The target is bacterioferritin from Bacillota: MDDKFVSSLQSFYKLETFQVAFYKAQISTSTDEYYRKAFEKMVQIESGHADFFAQVLDKAQLEIPTFAGSLFQLAGGFVGEMVESTGPVNTCKLGVALENKAIEAYRAFITESKNKNYSVIRDTLMEYLLDEEFHTLWLREYMNNNPHH

The starting design is an 85-residue minibinder: MKINFASFLKAILENYLRVLKEYSEDPESPEAKKVERQFREVAAAANAELARMIAEGSSLFALYELAAEVYRKMKSYLLKHLLRQ

All structures and binding effects described here are predicted by computation, and none has been measured.

Trial 1 makes two swaps in the binder, S to F at position 7 and L to V at position 60. Predicted affinity is lower than for the starting design, which remains the reference, the best design so far. In the binder's first helix, S7 donates a hydrogen bond to the target's E141, whereas phenylalanine can only rest against that glutamate. In the third helix, the shorter V60 still reaches target Y34, but the binder's F5 no longer does. Either swap could be responsible.

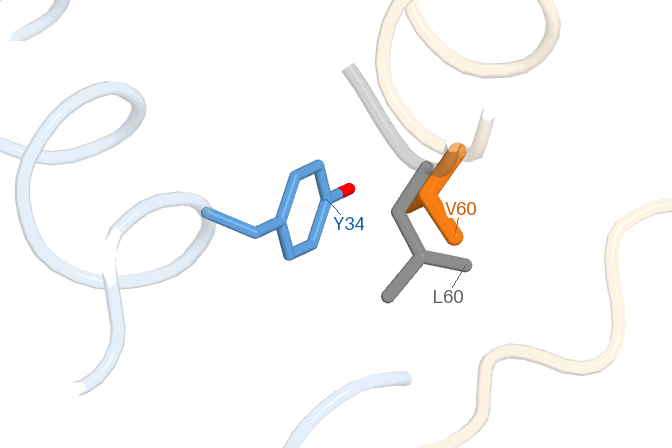
L to V at position 60 beside target Y34, with the old side chain in gray, the new one in orange and the target in blue. Each close-up shows one of several predicted models, with close polar atoms joined by dashes; the discussion ignores those that don't recur across predictions.

Trial 2 changes A to I at position 11, and the modelled interaction gets much weaker. The alanine, in the first helix, only grazes target L137 and E141. Isoleucine makes fuller contact with L137, but the binder's F8 comes away from target F134 and L137, and its I3 leaves target Y142. The branched side chain probably crowds a spot where a small one lets the neighbors settle.

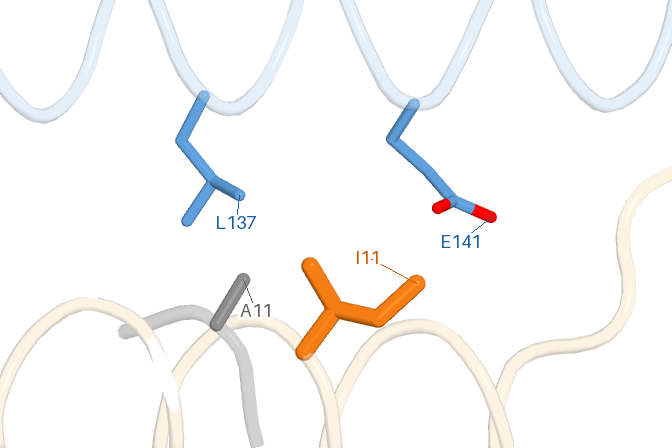
A to I at position 11, with target L137 and E141.

Trial 3, L to I at position 79, is predicted to bind more tightly and becomes the reference. Near the end of the third helix, leucine lies against target M126, E127 and L130. Isoleucine keeps M126 and E127 but gives up L130, and the binder's K75 loses its salt bridge to target E127. These losses do not explain the improvement.

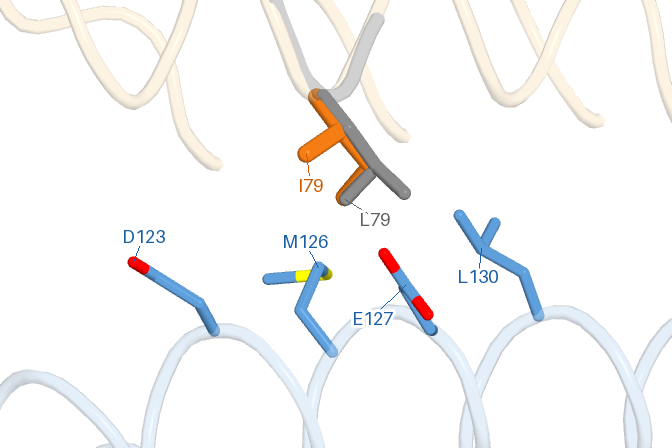
L to I at position 79, with target D123, M126, E127 and L130.

Trial 4 pairs E to D at position 22 with Y to M at position 64, and scores far below the reference. E22, in the first helix, forms a salt bridge with target R107, while aspartate, one carbon shorter, finds no lasting partner. Y64, in the third helix, nestles among the target's aromatic Y34, F134 and W138. Methionine keeps Y34 but trades the other rings for target K37 and K41. The binder's S7 also loses its hydrogen bond, so both polar and aromatic losses may contribute.

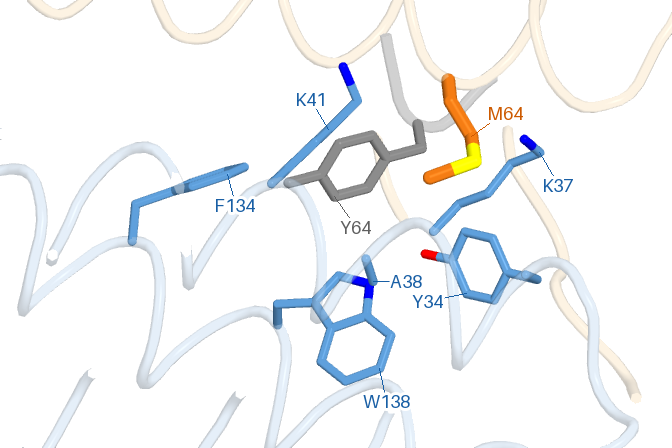
Y to M at position 64, with target Y34, K37, K41, F134 and W138.

Trial 5 swaps I to A at position 12 and is strongly disfavored by the calculation. In the reference, this first-helix isoleucine only brushes target F134 and L137, yet with alanine the binder can no longer be placed reliably on the target. Such light contacts hardly account for that. One possibility is that I12 supports the binder's own fold.

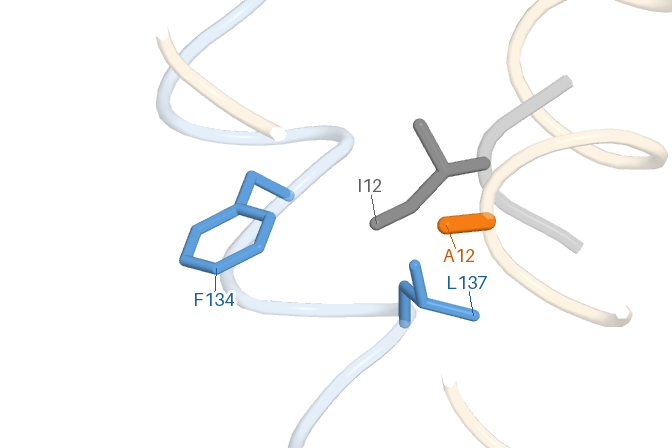
I to A at position 12, with target F134 and L137.

In trial 6, F to Y at position 5 comes with I to R at position 12, and predicted affinity is much lower. Again there is no trustworthy bound arrangement from which to read new contacts. The first swap adds a hydroxyl to a ring that lies against target Y34, and the second brings a long, charged side chain to a position near the hydrophobic target residues F134 and L137. Trial 5 makes position 12 the likelier cause, though the swaps are not separated.

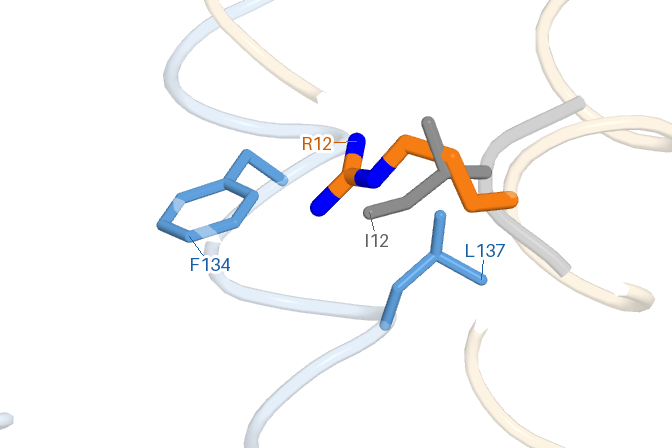
I to R at position 12, with target F134 and L137.

Trial 7 combines E to Q at position 22 with A to E at position 67. The design is predicted to bind far more weakly. Neutral glutamine cannot keep the salt bridge to target R107 and only skims it. In the third helix, A67 sits lightly by target F134, while glutamate reaches target Y34 and hydrogen-bonds to it. That bond may not repay the cost of putting a charge among aromatic rings, and the binder's I3, S7 and Y16 lose contacts too.

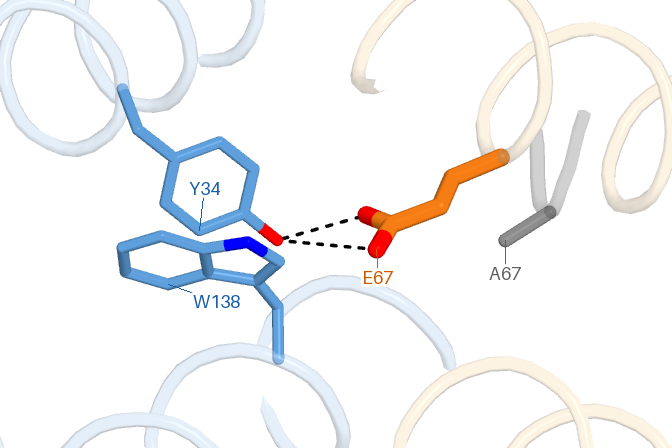
A to E at position 67, with target Y34 and W138.

Trial 8 makes the swaps L to Y at position 78 and I to L at position 79, and the modelled interaction gets weaker. Tyrosine keeps L78's contact with target L130 and adds M126. The restored L79 touches target E127 but not M126, and the salt bridge from the binder's K75 to E127 returns. Undoing the swap favored in trial 3 plausibly accounts for some of the drop.

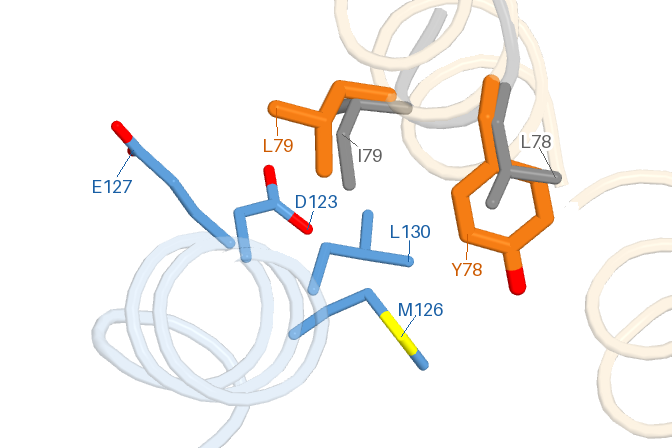
L to Y at position 78 and I to L at position 79, with target D123, M126, E127 and L130.

Trial 9 changes I to L at position 12 and scores far below the reference. Leucine actually sits more closely against target F134 and L137, while the binder's Y71 moves its hydrogen bonding from the backbone of target L130 to D131. The two side chains are the same size and differ only in where they branch, so position 12 seems to depend on shape as well as hydrophobicity.

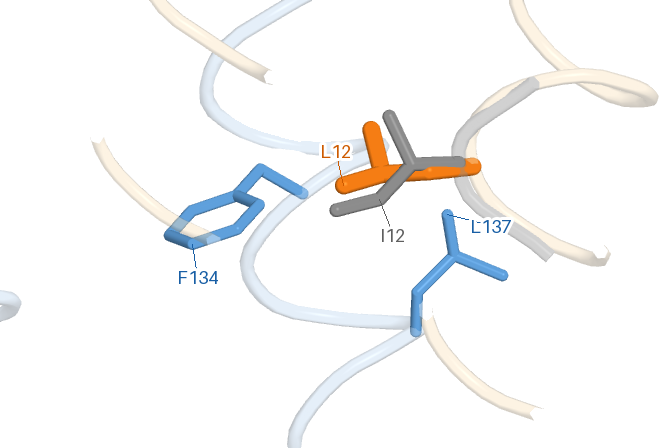
I to L at position 12, with target F134 and L137.

Trial 10 brings S to R at position 7 and L to A at position 83. Predicted affinity is higher, and both swaps join I79 in the reference. Where serine offers a hydrogen bond to target E141, arginine lies along the glutamate, forms a salt bridge with it and hydrogen-bonds to target N145. At the end of the third helix, alanine gives up most of leucine's contact with target D123. The new charge pair is the more obvious explanation, although neither swap is tested alone.

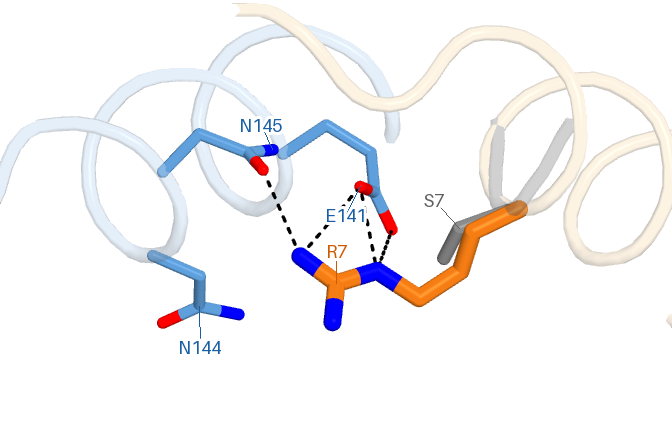
S to R at position 7, with target E141, N144 and N145.

Trial 11, Y to M at position 64 with A to I at position 68, is disfavored by the calculation. Methionine again leaves target F134 and W138, lying instead along Y34, K37, A38 and K41. One helical turn away, I68 keeps alanine's contact with target F134 and adds K41, while the binder's Y71 loses its hydrogen bonds to the target backbone. Both designs with M64 fall behind, which suggests that a ring suits this aromatic patch better, though each carries another swap.

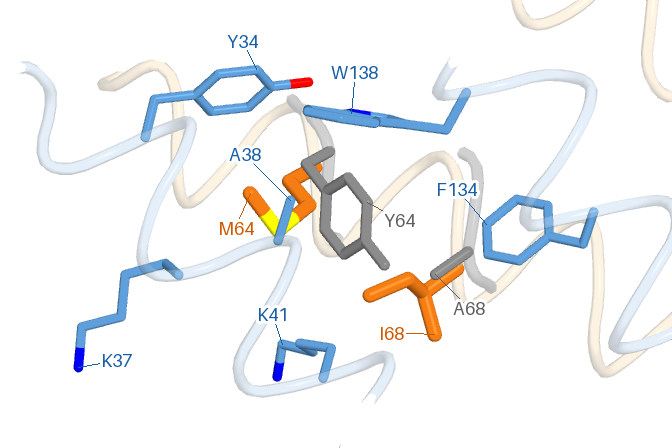
Y to M at position 64 and A to I at position 68, with target Y34, K37, A38, K41, F134 and W138.

Trial 12 joins E to D at position 22 with Y to W at position 71. Predicted affinity is about the same, so the reference stays. Aspartate once more loses the salt bridge to target R107. In the third helix, tryptophan covers target L130 and F134 as tyrosine does and extends to E133 and L137, keeping the hydrogen bond to the backbone of L130 but not that to F134. The broader ring may offset the lost charge pair, or both effects may be small.

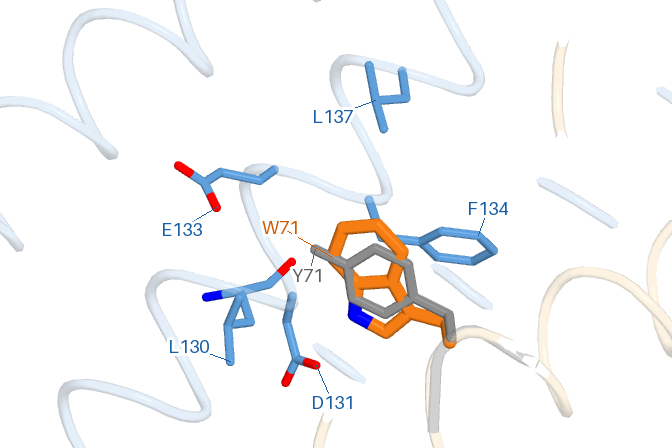
Y to W at position 71, with target L130, E133, F134 and L137.

Trial 13 swaps N to E at position 4 and F to I at position 8, and the modelled interaction gets much weaker. N4, in the binder's opening loop, has a backbone hydrogen bond with target N145. Glutamate loses it and brings a negative charge near target E141. In the first helix, F8 spans target F134, L137, W138 and E141, but isoleucine reaches only L137 and E141. Losing the ring-to-ring contacts is probably costly, though the loop swap may share the blame.

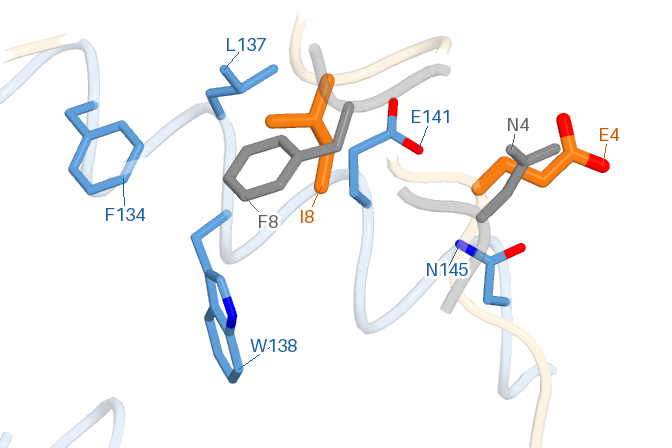
N to E at position 4 and F to I at position 8, with target F134, L137, W138, E141 and N145.

With E to D at position 22 and L to F at position 60, trial 14 is predicted to bind more weakly. The salt bridge to target R107 disappears again, and phenylalanine rests on target Y34 just as leucine does, finding no new partner. The extra bulk apparently offers too little to make up for the shorter acid, and could carry a cost of its own.

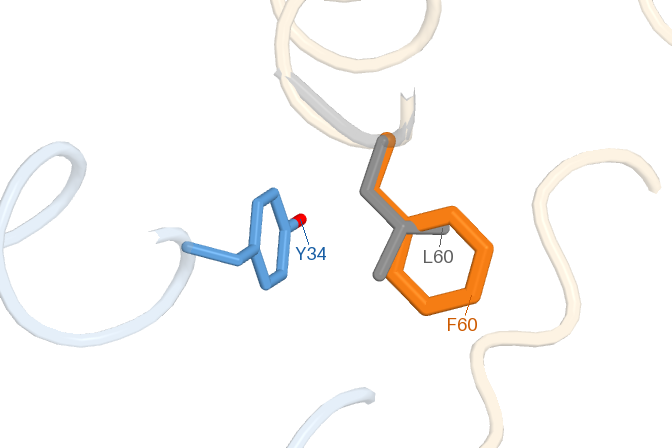
L to F at position 60, with target Y34.

Trial 15 tests L to Y at position 78 alone, and it scores below the reference. As in trial 8, tyrosine touches target M126 as well as L130. Elsewhere, the binder's N15 exchanges packing against target E133 for a hydrogen bond, and its Y71 loses a hydrogen bond to the backbone of target F134. The larger ring may nudge the helices out of their preferred fit.

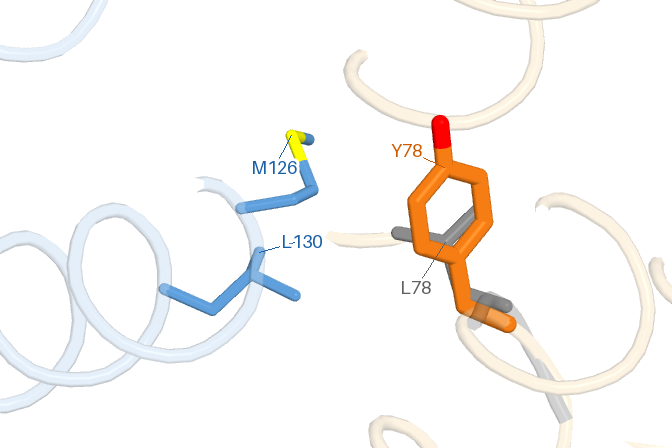
L to Y at position 78, with target M126 and L130.

Trial 16 combines I to F at position 3 with Y to D at position 71. It is favored by the calculation and becomes the reference. In the opening loop, I3 touches target Y34 and Y142, and phenylalanine keeps both while extending to W138 and E141. Aspartate stays against target F134 but gives up tyrosine's hydrogen bonds and its contact with L130, and sits near the like-charged target D131. A reasonable inference is that the added aromatic packing outweighs a cost at position 71, but no variant separates the two.

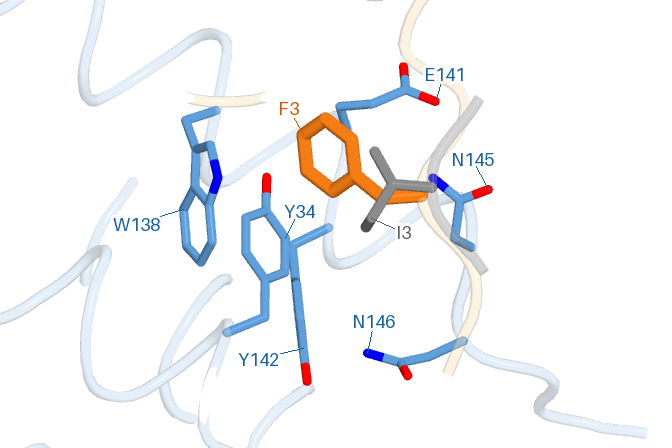
I to F at position 3, with target Y34, W138, E141 and Y142.

The design from trial 16 is the best overall, with predicted affinity far higher than at the start. It carries F3, R7, D71, I79 and A83, and its sequence is: MKFNFARFLKAILENYLRVLKEYSEDPESPEAKKVERQFREVAAAANAELARMIAEGSSLFALYELAAEVDRKMKSYLIKHLARQ

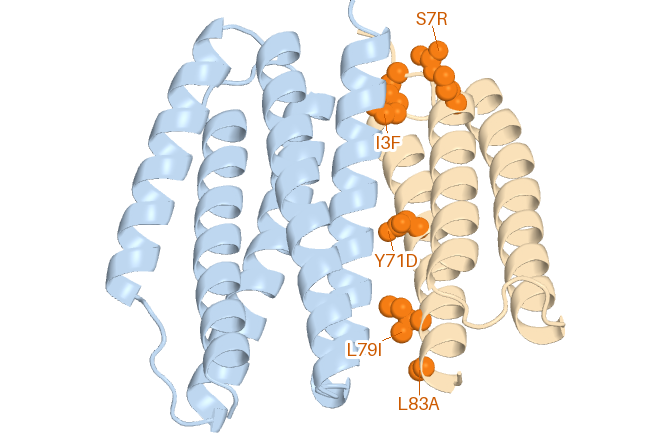
The whole final complex, with the target in pale blue, the binder in pale orange and the side chains that differ from the start as orange spheres.

Against this target, the predictions favor aromatic side chains at binder positions 3, 8 and 64, which together cover the target's Y34, F134, W138 and Y142. Around that patch they favor charged side chains long enough to reach their partners: arginine at position 7 for target E141 and glutamate at position 22 for target R107. These preferences come from paired swaps, so they are less certain than those from single swaps, which favor alanine at position 11, isoleucine at 12 and 79, and leucine at 78. Position 71 appears more tolerant, and nothing shows that aspartate itself helps there.

The calculations argue against adding bulk at binder positions 11 and 78, and against changing the size or branching of I12. Designs that shorten or neutralize E22, put glutamate at position 4 or 67, or replace L60 never come out ahead. Above all, the predictions favor side chains whose shape fits their surroundings, since a residue can touch more of the target and still weaken the modelled interaction.